# Reading a nanobody interface on a Rieske protein

The target is a Rieske (2Fe-2S) protein from Actinomycetes, possibly a single domain of it: MPVGGGAILADRQIVLSQPTAGTFKAFTAVCTHQGCTVSSIDKGLISCPCHGSRFHLADGSVANGPATQPLAPVAIKVADGQISLA

The starting binder is a 121-residue nanobody: EVQLVESGGGLVQPGGSLRLSCAASGSTSSIINSAWYRQAPGKGRELVAGINIFGNIKYADSVKGRFTISRDNAKNTLYLQMNSLRPEDTAVYYCAFGDIGKRRGGDNDYWGQGTLVTVSS

The two are predicted to dock like this:
């Protein structure tokens, strides 16, 4: 995963993000508009396929509606080369 | 389900090299951690090297500078390049893949059957 990149773990409904080198974040993949699973990441934006909501990969905030609430964060731990839920 | 198959083990002289491969098949979309472990006869299983989806890598102190872990995401294959092998590296080597949703604390959920590495004159 490149710096500034992310991955969608659709089966677990989690988005993983590395907004800057050494900074790791996770969010729910459940779109805050009507609960669709976000499906793609492009140019730092997480896109929901249902109604066109987009969220910033760096922090989960709304980039454009119809969603009005950010993606909820998911606590993760990165230690000893391993990722886990906290 | 994920199935893991190791290959590349064998008999090698001290100072020699081997490259282990671990081919993964099945539903790997939630796999975020990958690692090599080893177990010598009569001893516990120990971490050799780990790599995660972010690209963070951890080596056991005993293999640093000699072993290199890498992953080819397109082929779903984990590698361990082992150089400058020593008799104490003799063990069964296992690959393990971890799913973020199955266990807390970074535990690996899926294991291969193992491949034997013997380092002897």
């Amino acid at each position: 995963m490149p710096v500034g990149g992310g991955a969608i773990l659709a089966d677990r409904q989690i988005v993983l993000s590395q907004p800057t080198a050494g900074t790791f974040k996770a969010f729910t993949a459940v779109c805050t508009h009507q609960g669709c699973t976000v499906s793609s990441i492009d140019k730092g934006l997480i896109s929901c396929p249902c109604h066109g909501s987009r969220f910033h990969l760096a922090d989960g905030s709304v980039a454009n509606g119809p969603a009005t609430q950010p993606l909820a964060p998911v606590a993760i731990k990165v230690a000893d080369g391993q990722i886990s839920l906290a | 389900e994920v199935q893991l198959v190791e290959s590349g083990g064998g008999l090698v002289q001290p100072g020699g090299s081997l490259r282990l491969s671990c081919a993964a098949s099945g539903s790997t979309s939630s796999i975020i951690n990958s690692a090599w472990y080893r177990q010598a006869p009569g001893k516990g299983r120990e971490l050799v090297a780990g790599i995660n989806i972010f690209g963070n890598i951890k080596y056991a102190d005993s293999v640093k500078g000699r072993f290199t872990i890498s992953r080819d995401n397109a082929k779903n294959t984990l590698y361990l390049q082992m150089n400058s092998l020593r008799p104490e590296d003799t063990a069964v080597y296992y690959c393990a893949f971890g799913d973020i949703g199955k266990r807390r604390g970074g535990d690996n959920d899926y294991w291969g059957q193992g491949t034997l590495v013997t380092v002897s004159s």

The site combines two stretches of target strands and loops, roughly residues 1–24 and 76–86. All other positions named here, including every replacement, belong to the binder, which is numbered sequentially. Leu9, Ile14, Leu16, Phe24, Ile83 and Leu85 give the target a hydrophobic surface, accompanied by charged Asp11, Arg12 and Asp80.

All structures and binding effects here come from computation, not experiment. Each mutant is compared with the template, the best design up to that point.

## CDR2 and neighbouring loops

What follows from asparagine 52 to lysine, phenylalanine 54 to proline and glycine 106 to aspartate?

Result: Predicted binding is greatly reduced, and no reliable complex emerges. In the template, Asn52 hydrogen-bonds to the target's Gly81 backbone, Phe54 lies against Leu16, Phe24 and Ile83, among others, and Gly106 has no lasting contact. Proline probably cannot cover the same surface, though the effects are inseparable.

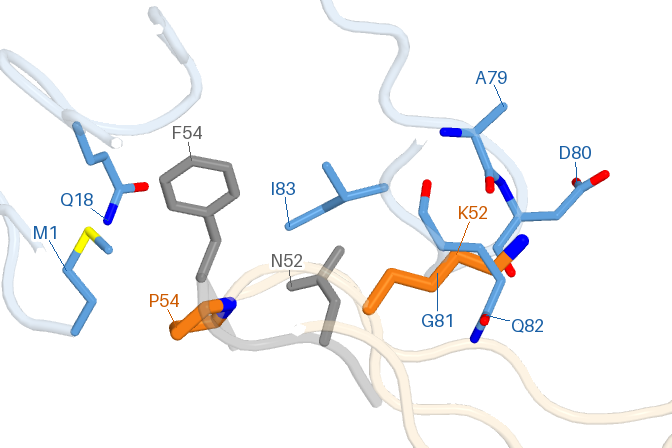
Asparagine 52 to lysine and phenylalanine 54 to proline, overlaid on the template's pose near target Gln18, Gly81 and Ile83, with old side chains gray, new ones orange and target residues blue. These views use one predicted model apiece and draw its polar contacts as dashes; the text follows the consensus of the predictions, so the two can differ.

What about phenylalanine 54 to glutamate with glycine 106 to asparagine?

Result: Predicted binding is sharply reduced. The mutant cannot be placed with confidence. A likely cause is the exchange of an aromatic ring for a charge on a largely hydrophobic patch.

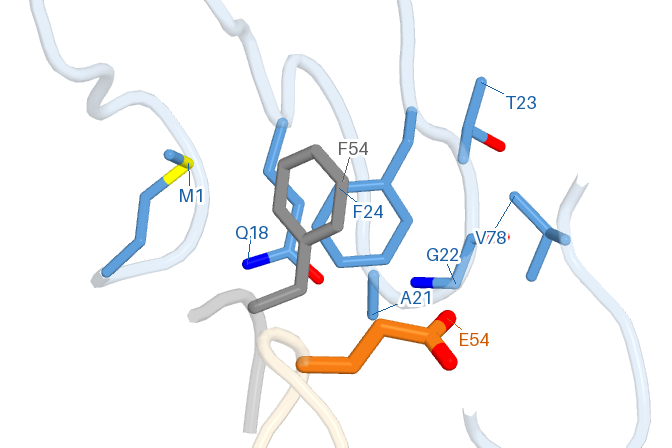
Phenylalanine 54 to glutamate, near target Met1, Gln18 and Phe24.

How does the binder respond to isoleucine 32 to tryptophan and asparagine 52 to isoleucine?

Result: There is a large reduction in predicted binding, with no dependable pose. Ile32 touches the target's Leu9 and Ile83, where tryptophan may be too bulky. Isoleucine at 52 also lacks a polar group for bonding to Gly81.

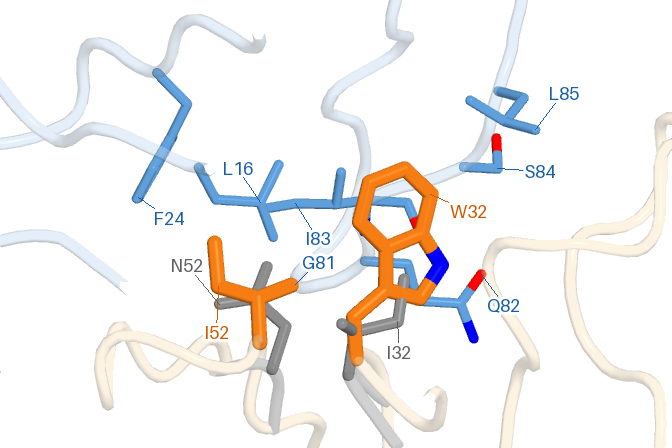
Isoleucine 32 to tryptophan and asparagine 52 to isoleucine, near target Leu16, Gly81 and Ile83.

## Around target residues 80–85

What happens with asparagine 33 to isoleucine and glycine 101 to alanine?

Result: Predicted binding is strongly reduced, and the placement becomes uncertain. Asn33 hydrogen-bonds to the target's Ile83 backbone, which an isoleucine side chain cannot do. Gly101 only grazes Arg12 and Leu85, but an added methyl could still disturb its loop.

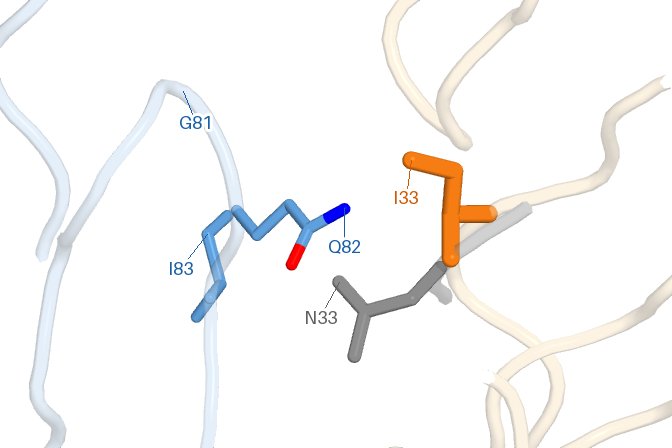
Asparagine 33 to isoleucine, beside target Gly81, Gln82 and Ile83.

How do lysine 58 to histidine and asparagine 108 to proline fare?

Result: Predicted binding is improved, and both replacements enter the template. His58 rests against the target's Asp80, as lysine did, while Pro108 gives up a faint contact with Gln82. Framework Leu47 now meets Asp80 and Ser30 meets Arg12, although Ile53 loses a backbone hydrogen bond to Met1. Proline may steady CDR3, but the contacts give no clear explanation.

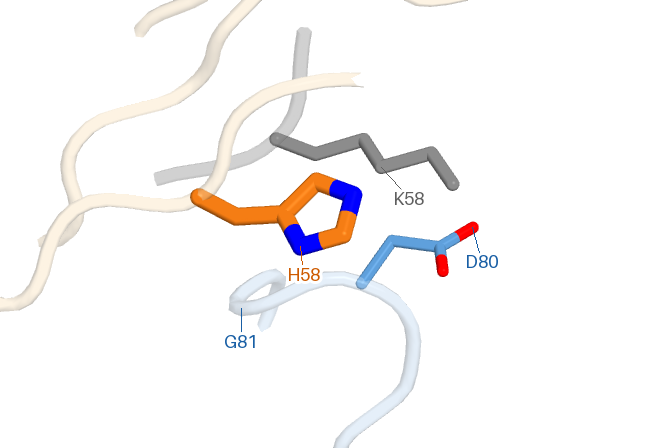
Lysine 58 to histidine, beside target Asp80 and Gly81.

What comes of asparagine 33 to lysine with glycine 106 to phenylalanine?

Result: The mutant's predicted binding is greatly reduced, with no trustworthy arrangement. Lysine can donate hydrogen bonds but may be too long to reproduce Asn33's bond to the target's Ile83. Phenylalanine also adds bulk where glycine only brushed Ser84.

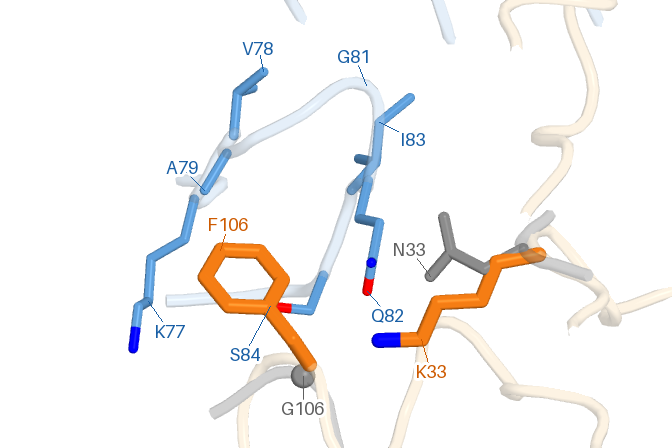
Asparagine 33 to lysine and glycine 106 to phenylalanine, near target Lys77, Ile83 and Ser84.

## The hydrophobic patch and Arg12

What is the effect of asparagine 33 to glutamine and phenylalanine 54 to glutamate?

Result: Predicted binding is sharply reduced, and the complex is poorly defined. Glutamine keeps the amide that bonds to the target's Ile83 but extends it by one carbon. Because glutamate 54 again displaces the aromatic ring, this is no clean test of that extra length.

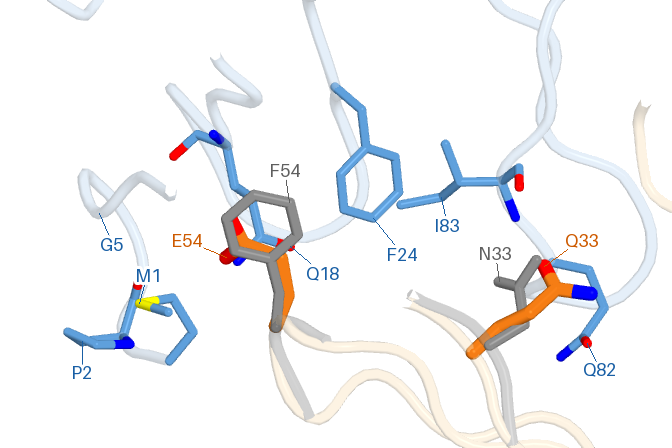
Asparagine 33 to glutamine and phenylalanine 54 to glutamate, overlaid on the template's pose near target Gln18, Phe24 and Ile83.

How about isoleucine 51 to threonine and isoleucine 53 to tryptophan?

Result: Predicted binding is reduced. Position 51 goes from a faint contact with the target's Gln82 to a backbone hydrogen bond. Trp53 merely skims Met1 and Gly6, without isoleucine's light contacts to Ala7, Leu9 and Leu16. Ile32 also loses Ile83, suggesting that a new hydrogen bond does not offset disturbed packing.

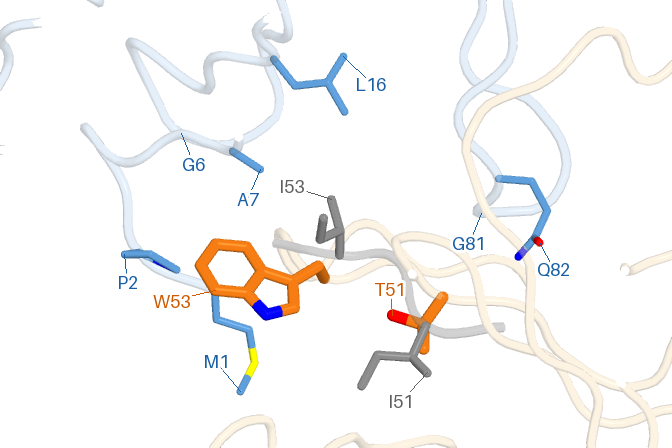
Isoleucine 51 to threonine and isoleucine 53 to tryptophan, near target Met1, Gly6 and Gln82.

What do asparagine 33 to isoleucine and aspartate 99 to glutamine do together?

Result: They leave predicted binding greatly reduced, without a credible pose. The replacements remove the amide that bonds to the target's Ile83 and the charge that forms a salt bridge with Arg12. Either loss could matter.

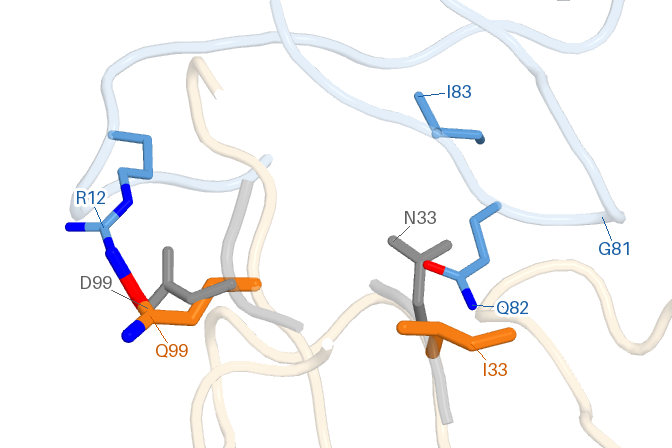
Asparagine 33 to isoleucine and aspartate 99 to glutamine, near target Arg12 and Ile83.

What follows from isoleucine 32 to methionine, phenylalanine 54 to leucine and glycine 105 to aspartate?

Result: Predicted binding is strongly reduced. Met32 holds none of isoleucine's contacts with the target's Leu9, Leu16 and Ile83. Leu54 keeps Met1, Leu16, Phe24 and Ile83 but loses Gly6, Ser17 and Gln18. Asp105 only grazes Lys77, and Ile100 lets go of Arg12 and Ile14. Shape seems to matter as well as hydrophobicity.

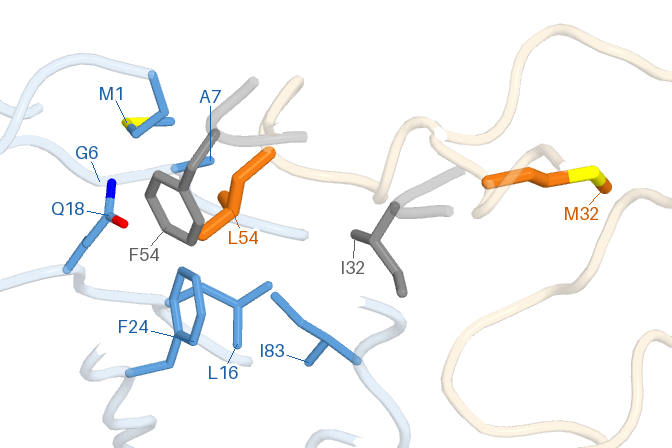
Isoleucine 32 to methionine and phenylalanine 54 to leucine, near target Leu16, Phe24 and Ile83.

## CDR3 contacts

What happens with aspartate 99 to glutamine and glycine 105 to tyrosine?

Result: Here predicted binding is reduced. The salt bridge to the target's Arg12 becomes a hydrogen bond, presumably a weaker link. Tyr105 finds no lasting partner, and Arg104 loses Leu85 and Ala86. Since Gln99 permits a defined complex here, Ile33 is the likelier source of disruption in their earlier pairing.

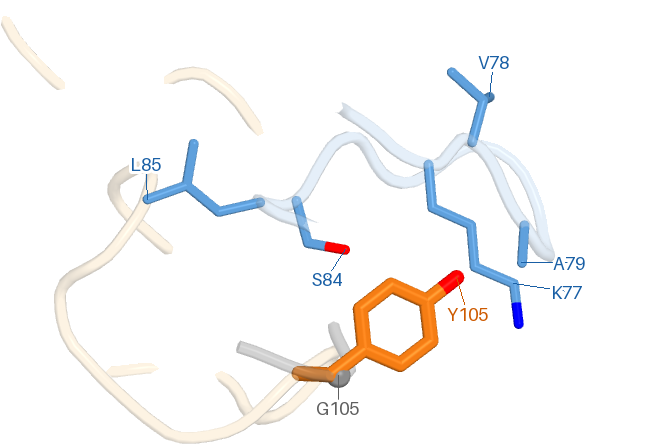
Glycine 105 to tyrosine, near target Lys77, Ser84 and Leu85.

How do serine 34 to glutamate and aspartate 109 to tyrosine fare?

Result: Predicted binding is improved, making this mutant the template. Tyr109 hydrogen-bonds to the target's Gln82, whereas aspartate had no stable contact. Glu34 loses serine's faint touch on Gln82, Ile53 gains Pro2, and Arg104 releases Leu85 and Ala86. Tyrosine's longer reach may help, though its contribution is not isolated.

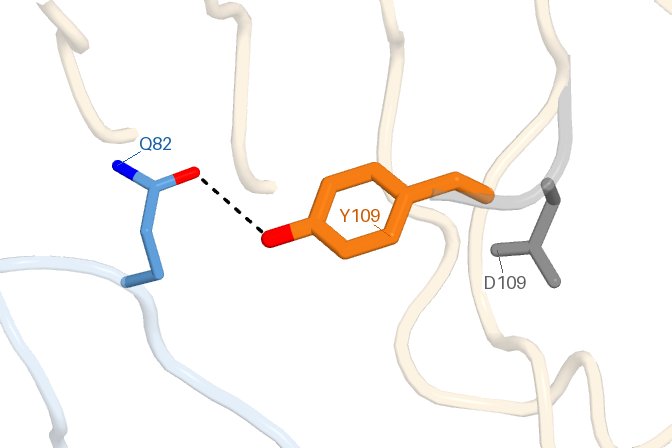
Aspartate 109 to tyrosine, beside target Gln82.

What about isoleucine 100 to threonine with glycine 101 to aspartate?

Result: The pair reduces predicted binding. Ile100 contacts the target's Leu9, Arg12, Ile14, Leu16 and Leu85, while smaller, more polar threonine keeps only Leu9 and Leu85. Asp101 only brushes Arg12 and forms no salt bridge. Lost hydrophobic packing is a plausible cause.

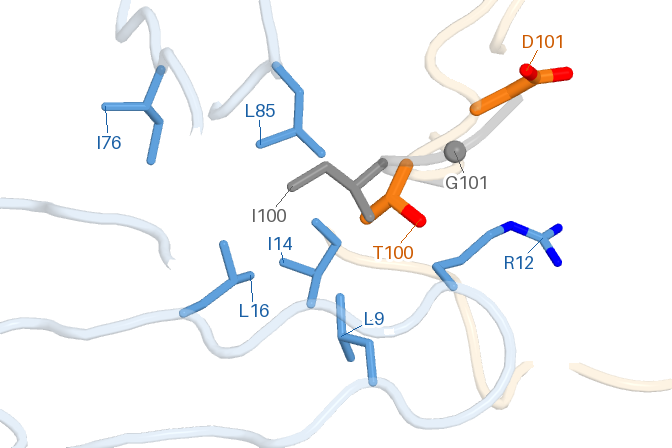
Isoleucine 100 to threonine and glycine 101 to aspartate, near target Leu9, Arg12, Ile14 and Leu85.

## The Gly81 turn

What comes of asparagine 52 to tryptophan and aspartate 99 to glutamate?

Result: A large reduction in predicted binding follows, with no reliable placement. Tryptophan may crowd the spot where Asn52 bonds to the target's Gly81. Glutamate keeps the charge that pairs with Arg12, but its extra length could alter the geometry.

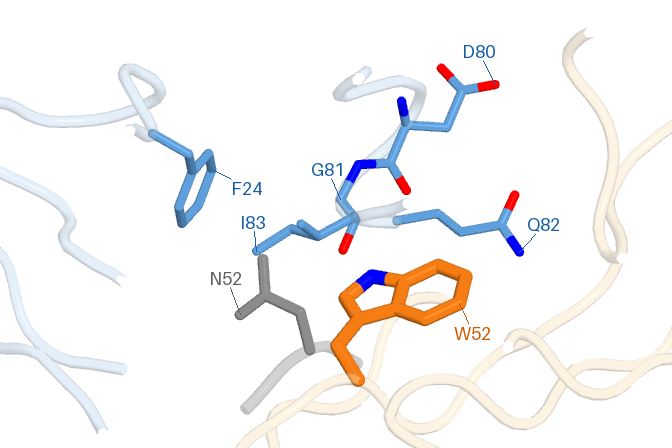
Asparagine 52 to tryptophan, near target Phe24, Gly81 and Ile83.

How does the binder respond to asparagine 52 to arginine and histidine 58 to tyrosine?

Result: Predicted binding is sharply reduced. Arg52 still bonds to the target's Gly81 backbone but loses Ile83. Tyr58 and Leu47 are out of contact with Asp80, and Asn33 trades its bond to Ile83 for one to Gln82. Keeping the Gly81 bond appears insufficient when larger side chains disturb its surroundings.

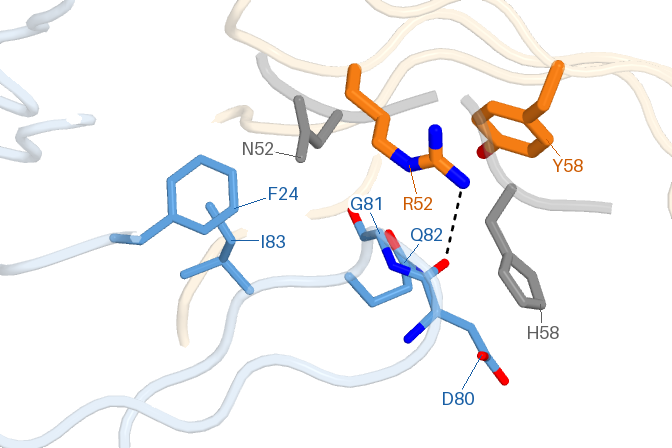
Asparagine 52 to arginine and histidine 58 to tyrosine, near target Asp80, Gly81 and Ile83.

## Around Leu9

What follows from serine 30 to isoleucine, isoleucine 51 to valine and tyrosine 109 to glutamine?

Result: Predicted binding is improved, and all three are carried forward. Ser30 touched the target's Arg12, whereas Ile30 lies against Leu9 and Asp11 and makes a backbone hydrogen bond to Asp11. Val51 remains marginal, while Gln109 and Ser29 lose the bonds to Gln82 and Asp11, respectively. Ile100 gains a backbone-to-backbone bond with Leu85, and Lys102 reaches Ala86. Wider hydrophobic coverage and the new backbone bonds may outweigh the losses.

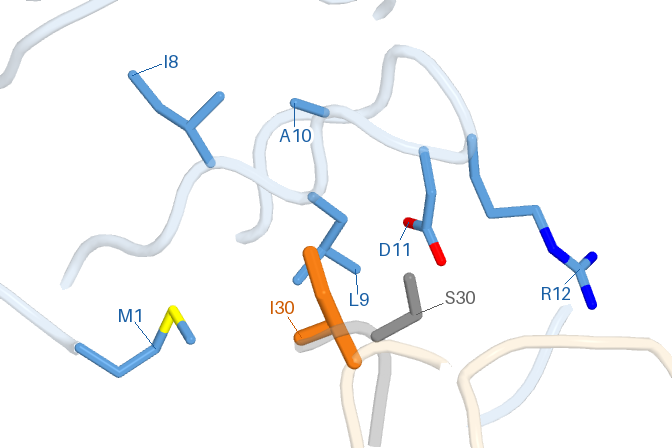
Serine 30 to isoleucine, near target Leu9, Asp11 and Arg12.

What is the effect of isoleucine 32 to valine and isoleucine 53 to phenylalanine?

Result: Predicted binding is greatly reduced. Val32 keeps the target's Leu9 and Ile83 and adds Leu16. Phe53 moves from Pro2 to Met1 and Ala7, while Phe54 loses Pro2 and Lys102 loses Ala86. These modest shifts do not explain so large a change.

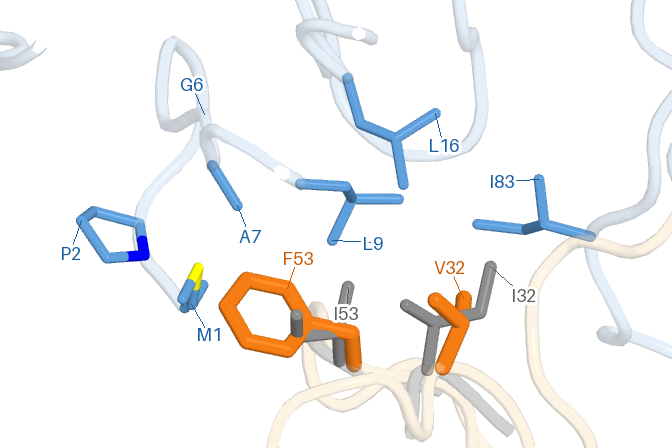
Isoleucine 32 to valine and isoleucine 53 to phenylalanine, near target Met1, Pro2, Leu9 and Ile83.

## The resulting interface

The best design carries Ile30, Glu34, Val51, His58, Pro108 and Gln109. Its interface is modelled with confidence, and its predicted binding is greatly improved over the start.

Its sequence is: EVQLVESGGGLVQPGGSLRLSCAASGSTSIIINEAWYRQAPGKGRELVAGVNIFGNIHYADSVKGRFTISRDNAKNTLYLQMNSLRPEDTAVYYCAFGDIGKRRGGDPQYWGQGTLVTVSS

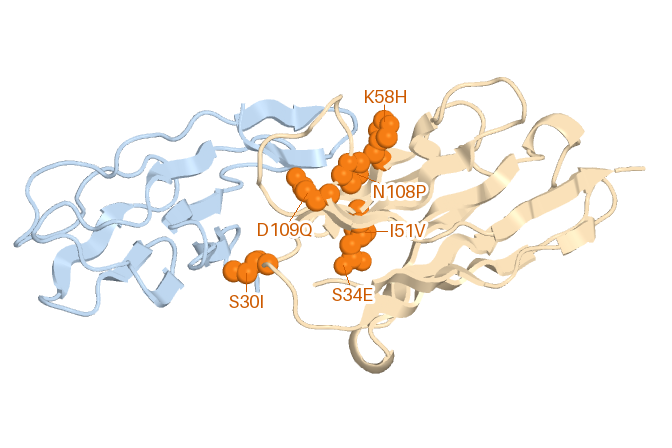
The whole final complex, with the target pale blue, the binder pale orange and side chains that differ from the start as orange spheres.

Because every mutant combines replacements, preferences at single positions are inferences. The predictions favor a well-fitted hydrophobic centre: aromatic Phe54 against the target's Leu16, Phe24 and Ile83, with isoleucines at 30, 32 and 100 around Leu9. Ile100 also covers Ile14 and Leu85.

Around that centre, they favor short amides at 33 and 52 for the target's Ile83 and Gly81 backbones, aspartate at 99 for Arg12, and histidine at 58 beside Asp80. Tyr109's bond to Gln82 appears dispensable, and binder Arg103 bonds to that residue in the final design.

The predictions argue against charge or a smaller side chain at 54, larger residues at 52, aromatic rings at 32 or 53, a polar residue at 100, and giving up Asn33 or Asp99.